# Side-chain preferences of an antibody Fv at a PDZ domain of NHE-RF3

A loop aspartate, hydrogen-bonded to the backbone of the starting antibody's heavy CDR3, marks this site on a PDZ domain of human Na(+)/H(+) exchange regulatory cofactor NHE-RF3. Near it lie a glycine-leucine-proline loop and a patch of nonpolar strand residues. All structures here are computed models of the complex, and all outcomes are predictions drawn from them, not measurements.

Target sequence: LCRLAKGENGYGFHLNAIRGLPGSFIKEVQKGGPADLAGLEDEDVIIEVNGVNVLDEPYEKVVDRIQSSGKNVTLLVCGKK

Starting Fv: VH: QVQLVQSGGGLVKPGGSLRLSCAASGFTFSDYAMSWIRQAPGKGLEWVSDISNDGSSTEYADFVKGRLTISRDNVKNSMYLHMNSLRVEDTAVYYCARGAIALEVWGQGTLVTVSA VL: EIVMTQSPGTLSLSPGETATLSCRASQMLSKAYFAWYQQRRGQAPRLLIYGASIRATDTPDRFRGSGSGTDFILTISRLEPEDFAVYYCQYASSSSRTFGQGTKLEIK

Co-folded model of the target and the binder:
């Protein structure tokens, strides 16, 4: 479970779509940015945004939930292991 | 209220056809992938097919290919399973469900009986 | 091709006891795509656990999912009468969605 505060340049990561499935995963974590400081890593699969299961939501909807969270977002992720 | 309501089942002879319908309400249908799952009498759950939120991608179980076709209509908030060349072993309750990874919402099930 | 094997096939217990249900996969799985479902007699299945260990909405806290890799466990503590049902594990891969064959939890 990772709580992120938005910095000047957002949360410091990108999302990619999961191949063959609807979900989204973390990519391009910026060193020193909010995502990095919260412990997010590339390839982490997003399971929840602010307590809501997003595994079966399209990429655009997941991005919208994250962008609409104001100054903070809470992500539940699962690493590749 | 989030809901999936199914219709279209029944009795058909081998070689026959049916179209199953699954009507969604209470959520933004076009945001979600949708699945069909079946369960033969007294047996376990078996994935049949799923379709992406915009209909651009479909997947089918191996036993289904060529006979069953999934489709969706995002204007009518409905998903369909077009069943052709039905066999006795296709007899099952067919469930629609929202999602592909985590099936959070299920329809009530529709019985399809294929019998001579 | 991923095969999901549940054990035991049938588990007979009394209310108040703890059930341990196993699901083994033929290859390493990502926890993110692993789920457990409950199906009570005469009803549609319902999602219990997703992400291998996260309880779905309205899943009581006596249900706990655990495991990783090839071995996943559903533990049901303090069994209630409504918990006597069939349980399925499920995994979603890029090309298929596979259910285990089910474990029937029945009253002793």
């Amino acid at each position: 479970l990772c709580r992120l505060a938005k910095g000047e340049n957002g949360y410091g990561f990108h999302l990619n779509a999961i191949r063959g499935l609807p979900g989204s995963f973390i990519k391009e974590v910026q060193k020193g940015g909010p995502a990095d400081l919260a412990g997010l890593e590339d390839e982490d699969v997003i399971i929840e945004v602010n307590g809501v299961n997003v595994l079966d939501e399209p990429y655009e909807k997941v991005v919208d939930r994250i962008q609409s969270s104001g100054k903070n977002v809470t992500l539940l992720v699962c690493g590749k292991k | 209220q989030v809901q999936l309501v199914q219709s279209g089942g029944g009795l058909v002879k081998p070689g026959g056809s049916l179209r199953l319908s699954c009507a969604a309400s209470g959520f933004t249908f076009s945001d979600y992938a949708m699945s069909w799952i079946r369960q033969a009498p007294g047996k376990g759950l078996e994935w049949v097919s799923d379709i992406s939120n915009d209909g651009s991608s479909t997947e089918y179980a191996d036993f289904v290919k060529g006979r069953l076709t999934i489709s969706r209509d995002n204007v009518k908030n409905s998903m369909y399973l077009h069943m052709n060349s039905l066999r006795v072993e296709d007899t099952a309750v067919y469930y629609c469900a929202r999602g592909a990874i985590a099936l959070e919402v299920w329809g009530q099930g529709t019985l399809v009986t294929v019998s001579a | 091709e991923i095969v999901m094997t549940q054990s035991p096939g049938t588990l007979s217990l009394s209310p108040g006891e703890t059930a341990t249900l196993s699901c083994r996969a033929s290859q390493m799985l990502s926890k993110a795509y692993f789920a457990w479902y409950q199906q009570r007699r005469g009803q549609a299945p319902r999602l219990l656990i997703y992400g291998a260990s996260i309880r779905a909405t309205d899943t009581p806290d006596r249900f706990r999912g655990s495991g990783s890799g090839t071995d996943f466990i559903l533990t049901i503590s303090r069994l209630e009468p409504e918990d006597f049902a069939v349980y399925y594990c499920q995994y979603a891969s890029s090309s298929s969605r596979t259910f285990g064959q089910g474990t029937k939890l029945e009253i002793k």

Numbering is sequential along each chain, and antibody residues are marked heavy or light. Each mutant is made from and compared with the reference, the best design up to that point.

## Heavy CDR3 between the target loops

The first mutant has arginine in place of heavy Ile101, which lies against target Leu21, Pro22, Leu55 and Asp56 and forms a backbone hydrogen bond to Asp56. The prediction is about level, and isoleucine stays. Arginine gives up Leu21 but bonds to the Pro22 backbone, while several neighbouring contacts shift. In this setting the polar contact may roughly offset the lost packing.

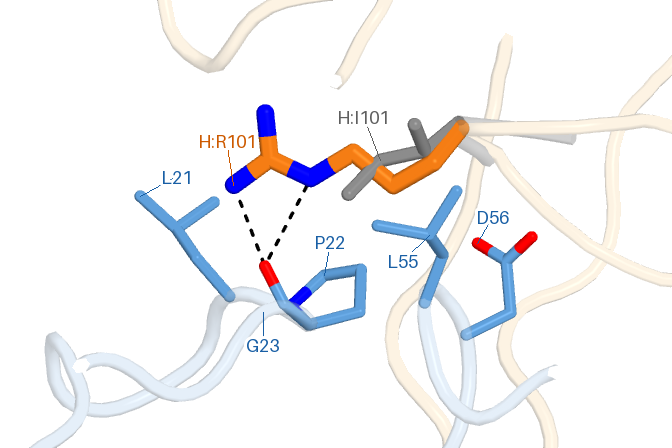
Arginine (orange) in place of heavy Ile101 (gray), with target Leu21, Pro22, Leu55 and Asp56 in blue. In every panel, a dashed line is a polar contact in that particular model; only those that persist from model to model count as bonds in the text.

Heavy Ala102 meets target Asp56 through a backbone hydrogen bond. With serine in its place, the mutant is superior by the score and becomes the reference. Serine keeps that bond and adds hydrogen bonds to target Asn53 and Asp56. Its hydroxyl probably suits these polar partners because it reaches them with little added bulk.

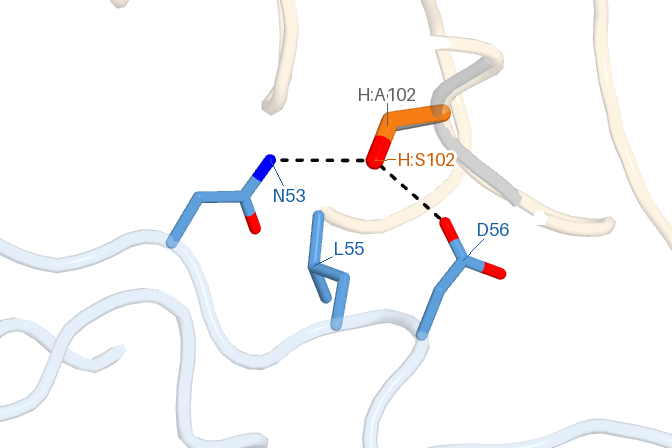
Serine in place of heavy Ala102, with target Asn53, Leu55 and Asp56.

## Light CDR1 and CDR2 along the target strands

Isoleucine in place of light Gly51 puts a branched side chain where glycine only grazes target Ile47. The predicted loss is large, and glycine is retained. The mutant cannot be placed reliably on the target, so there are no contacts to interpret. Crowding or a disturbed loop conformation is a possible cause.

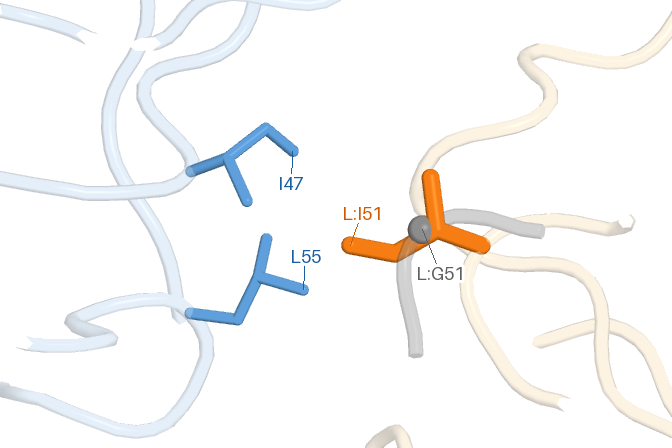
Isoleucine in place of light Gly51, with target Ile47 and Leu55.

The next edit is glutamine in place of light Ser30, which has no lasting contact with the target. This mutant comes out ahead in the prediction and is carried forward. Glutamine hydrogen-bonds to the backbone of target Gly79, suggesting that its longer side chain spans a gap that serine cannot.

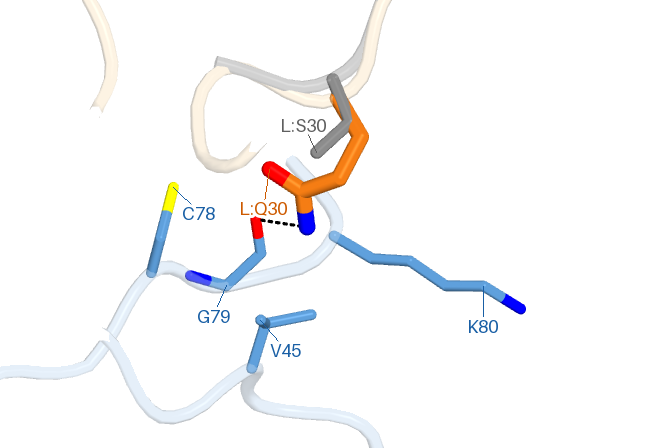
Glutamine in place of light Ser30, with target Val45, Cys78, Gly79 and Lys80.

Tyrosine in place of light Gly51 brings an aromatic ring to the position that skims target Ile47. It is far inferior by the score and is dropped. As with isoleucine, no dependable model of the complex emerges. That such different side chains fare alike suggests a need for glycine's small size or backbone freedom.

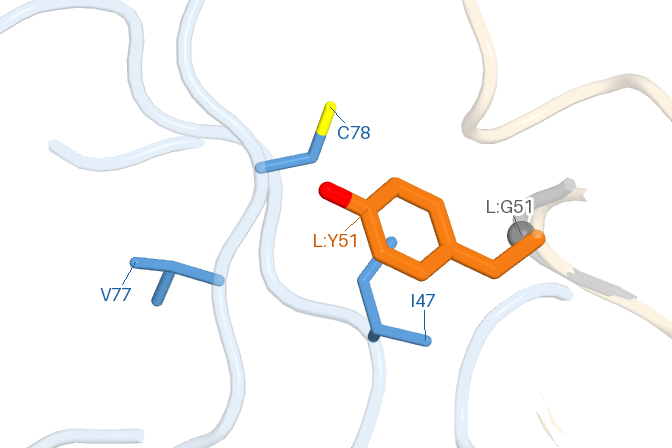
Tyrosine in place of light Gly51, with target Ile47, Val77 and Cys78.

## Around the target's Gly20 to Pro22 loop

Heavy Glu59 makes only marginal contact with target Gly20. Leucine in its place leaves the prediction essentially unchanged, and the reference stands. Leucine is just as peripheral, so charge and hydrophobicity seem to matter little at this edge.

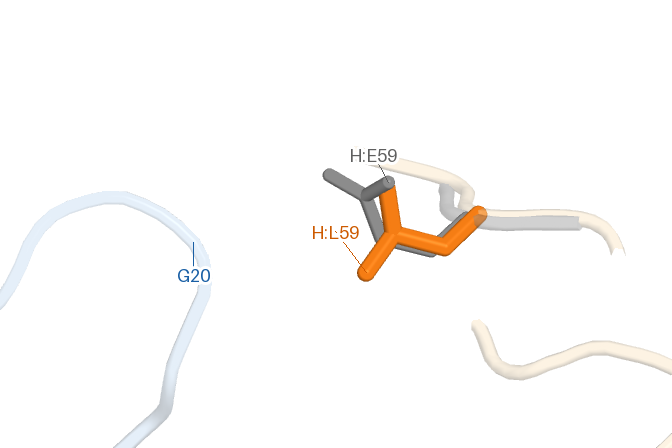
Leucine in place of heavy Glu59, with target Gly20.

Another mutant carries asparagine in place of light Arg97, a hydrogen-bond partner of the target Gly20 backbone. It comes out far behind in the prediction, so arginine stays. Asparagine makes no persistent contact, heavy Ala100 leaves target Pro22, and heavy Ile101 and light Tyr33 both leave target Leu21. The long arginine may help seat this target loop against the surrounding antibody residues.

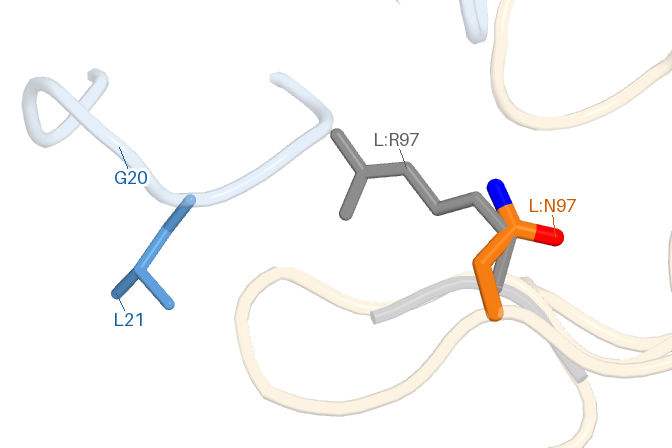
Asparagine in place of light Arg97, with target Gly20 and Leu21.

Threonine in place of light Ser94 adds a methyl group to a residue that brushes target Arg19, Gly20 and Leu21. There is no appreciable predicted gain or loss, and the edit is not kept. Threonine touches the same residues just as faintly, so the methyl apparently finds nothing to fill.

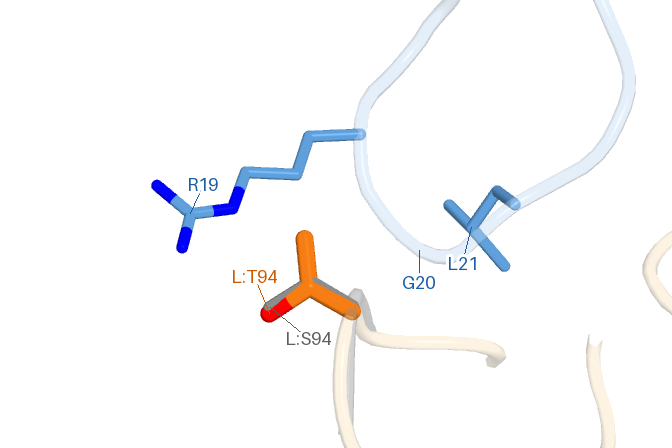
Threonine in place of light Ser94, with target Arg19, Gly20 and Leu21.

Light Tyr33 rests on target Ile18, Leu21 and Val45. With arginine in its place, the mutant is inferior by the score and is set aside. Arginine keeps Leu21 and bonds to the target Pro22 backbone, but loses Ile18 and Val45, and heavy Ile101 parts from Leu21. New contacts elsewhere on the light chain do not compensate, probably because this nonpolar patch suits a ring better than a charge.

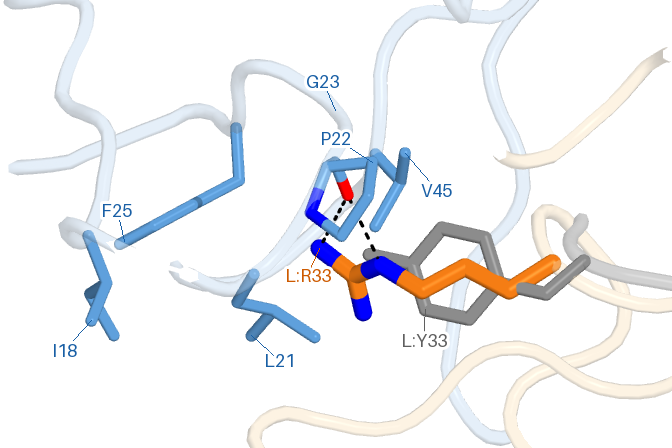
Arginine in place of light Tyr33, with target Ile18, Leu21, Pro22 and Val45.

Next comes glutamine in place of heavy Ile101, which in the current reference touches target Leu21, Pro22 and Leu55 and bonds through its backbone to Asp56. The result is a large predicted loss, and isoleucine remains. Glutamine keeps the Asp56 bond and adds one to the Pro22 backbone, but loses Leu21 and Leu55. Heavy Ala100, light Tyr33 and light Arg97 also lose contacts with the target loop. The new bond seems too little to repay this loosening.

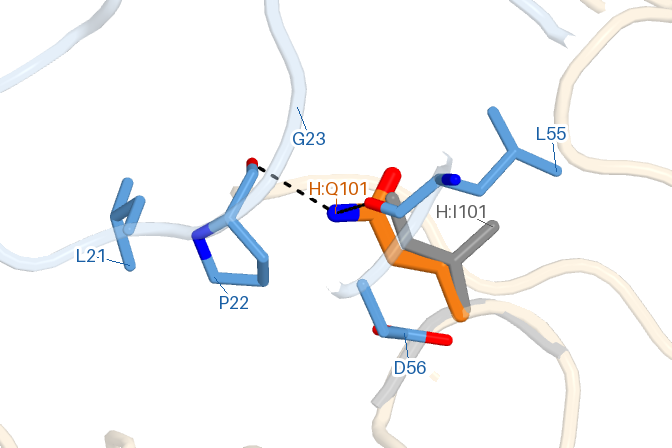
Glutamine in place of heavy Ile101, with target Leu21, Pro22, Leu55 and Asp56.

## Heavy CDR2 and light CDR3

Heavy Asn53 sits against target Pro58. Isoleucine in its place comes out behind in the prediction and is not adopted. It sits against the same proline, and the contacts do not explain the difference.

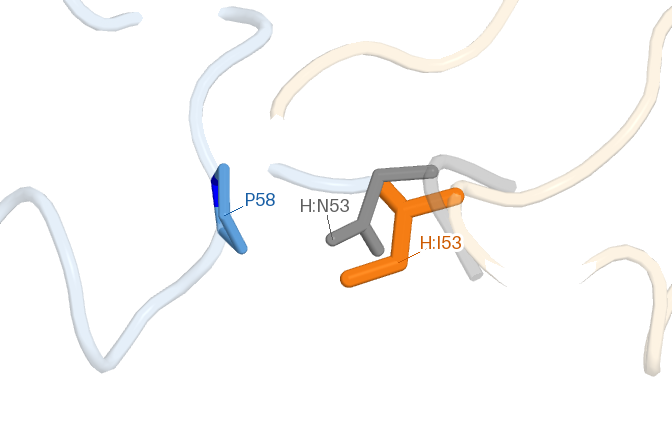
Isoleucine in place of heavy Asn53, with target Pro58.

Tyrosine in place of light Arg97 again alters the residue bonded to the target Gly20 backbone. By the score this mutant is far inferior, leaving the reference as it is. Tyrosine finds no stable partner. Although light Ser94 gains target Leu21, the same neighbouring contacts with Leu21 and Pro22 disappear as with asparagine. Bulk alone thus seems unable to replace arginine's reach, flexibility or charge.

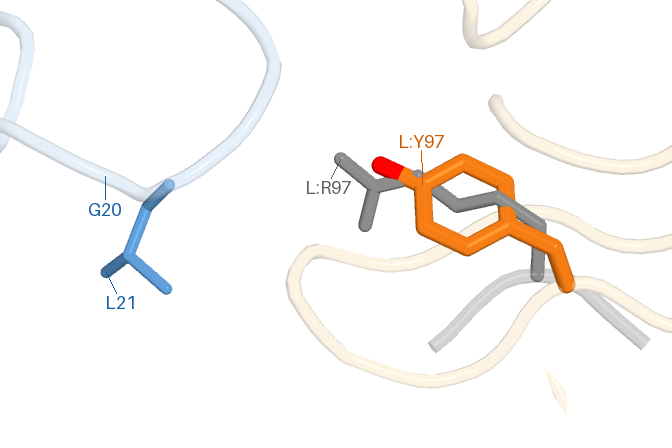
Tyrosine in place of light Arg97, with target Gly20 and Leu21.

## Heavy CDR3 around target Asp56

Heavy Ala100 touches target Pro22 and makes a backbone hydrogen bond to Asp56. Leucine in its place gives a predicted gain and joins the reference. Its direct partners are the same, but heavy Asp31 takes over target Pro58 from heavy Asn53, and light Ser94 settles on target Gly20 as light Arg97 loses its bond there. Leucine may fill the space beside Pro22 better. The result also suggests that the value of light Arg97 goes beyond that hydrogen bond.

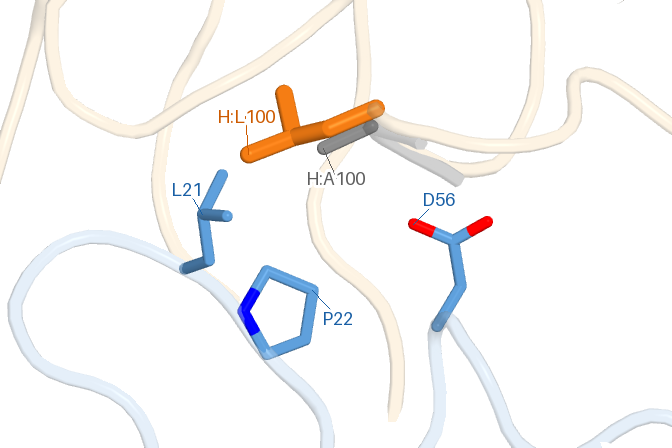
Leucine in place of heavy Ala100, with target Leu21, Pro22 and Asp56.

Leucine in place of heavy Ser102 changes the side chain that hydrogen-bonds to target Asn53 and Asp56. A predicted loss follows, and serine is retained. Leucine keeps the backbone bond to Asp56 and reaches target Leu55, but the hydroxyl's bonds vanish, as does the bond from heavy Glu104 to target Asn53. Together with the alanine comparison, this points to a preference for a small polar residue.

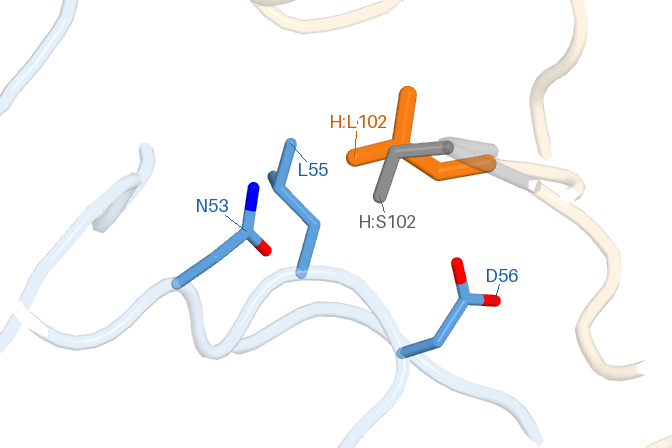
Leucine in place of heavy Ser102, with target Asn53, Leu55 and Asp56.

Arginine in place of heavy Ile101 is now made in the current reference, where isoleucine contacts target Leu21, Pro22 and Leu55 and has its backbone bond to Asp56. The mutant comes out ahead in the prediction and becomes the reference. Arginine sheds the packing, keeps the Asp56 bond and bonds to the Pro22 backbone. Light Tyr33 trades target Leu21 for Leu55, and light Gln30 gains target Val45.

The same edit is neutral in the starting design, so its benefit appears to depend on the edits since adopted, though no mutant shows which. Glutamine also bonds to Pro22, so that bond is not a sufficient explanation. Arginine's length, or its charge near Asp56, may contribute.

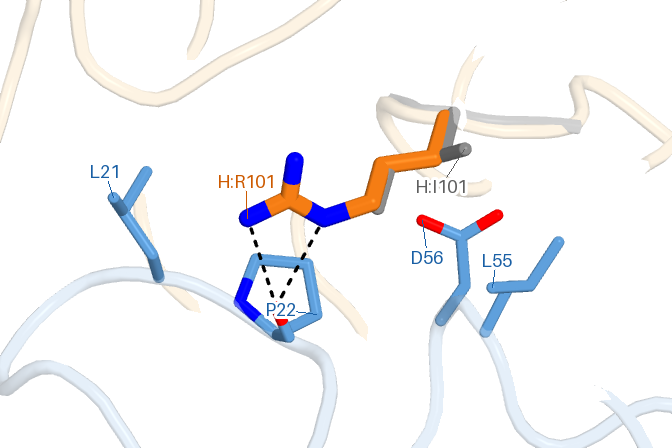
Arginine in place of heavy Ile101, with target Leu21, Pro22, Leu55 and Asp56.

Heavy Leu100 lies on target Pro22, with its backbone bonded to Asp56. Tyrosine in its place falls far behind in the prediction, and leucine stays. Tyrosine preserves these contacts and adds target Leu21, while heavy Arg101 gains target Leu55, so the contacts do not account for the loss. The rigid ring may be too large for a space that accepts leucine.

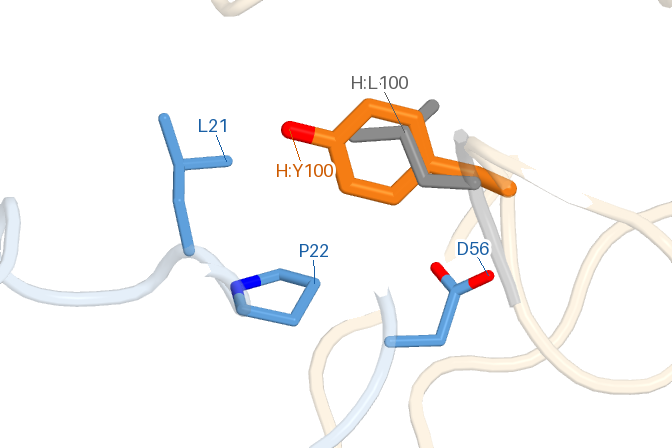
Tyrosine in place of heavy Leu100, with target Leu21, Pro22 and Asp56.

Serine in place of heavy Gly99 adds a small side chain where glycine only just reaches target Asp56. The mutant is far inferior by the score and is not kept. Its placement on the target is too uncertain to yield contacts. Glycine may permit a backbone shape that presents the following residues to Asp56.

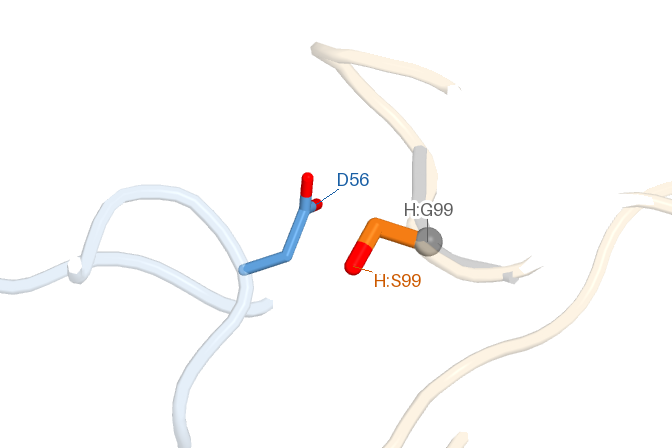
Serine in place of heavy Gly99, laid onto the reference pose, with target Asp56.

## The whole interface

The best design overall has leucine in place of heavy Ala100, arginine in place of heavy Ile101, serine in place of heavy Ala102 and glutamine in place of light Ser30. It is far superior to the start by the score, and its interface is predicted with confidence.

Final Fv: VH: QVQLVQSGGGLVKPGGSLRLSCAASGFTFSDYAMSWIRQAPGKGLEWVSDISNDGSSTEYADFVKGRLTISRDNVKNSMYLHMNSLRVEDTAVYYCARGLRSLEVWGQGTLVTVSA VL: EIVMTQSPGTLSLSPGETATLSCRASQMLQKAYFAWYQQRRGQAPRLLIYGASIRATDTPDRFRGSGSGTDFILTISRLEPEDFAVYYCQYASSSSRTFGQGTKLEIK

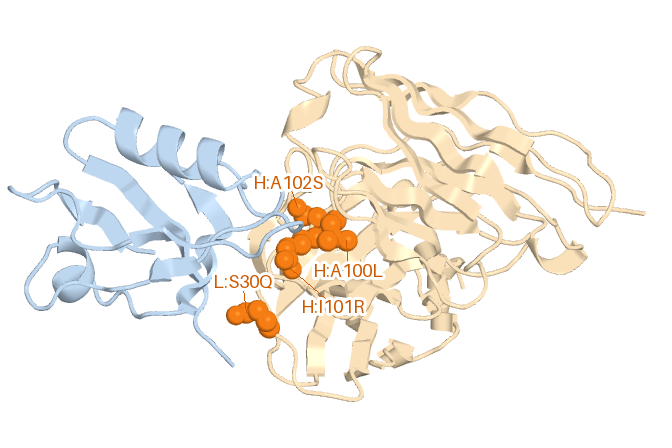
The final complex, with the target pale blue, the antibody pale orange and side chains that differ from the start as orange spheres.

The predictions favor a heavy CDR3 that holds target Asp56 through the backbone of positions 100 to 102. They prefer glycine at heavy 99, a medium aliphatic side chain at heavy 100 against target Pro22, and a small hydroxyl at heavy 102 for target Asn53 and Asp56. Arginine is favored at heavy 101 with the other adopted edits present. The salt bridge from heavy Asp31 to target Lys61 and the bond from heavy Glu104 to target Asn53 flank this core, though neither is tested directly.

On the light chain, the predictions favor a polar side chain at 30 long enough to reach the target Gly79 backbone, tyrosine at 33, glycine at 51 and arginine at 97. Light Ala32, Tyr50 and Ile54, all unedited, cover the target's nonpolar strand residues Val45, Ile47, Leu76 and Cys78. Heavy 59 and light 94 are indifferent to the edits tried.

The models argue against bulk at light 51, even a small side chain at heavy 99, tyrosine at heavy 100, glutamine at heavy 101, and branched hydrophobic residues at heavy 53 or 102. They also disfavor arginine at light 33 and either replacement tried for light Arg97.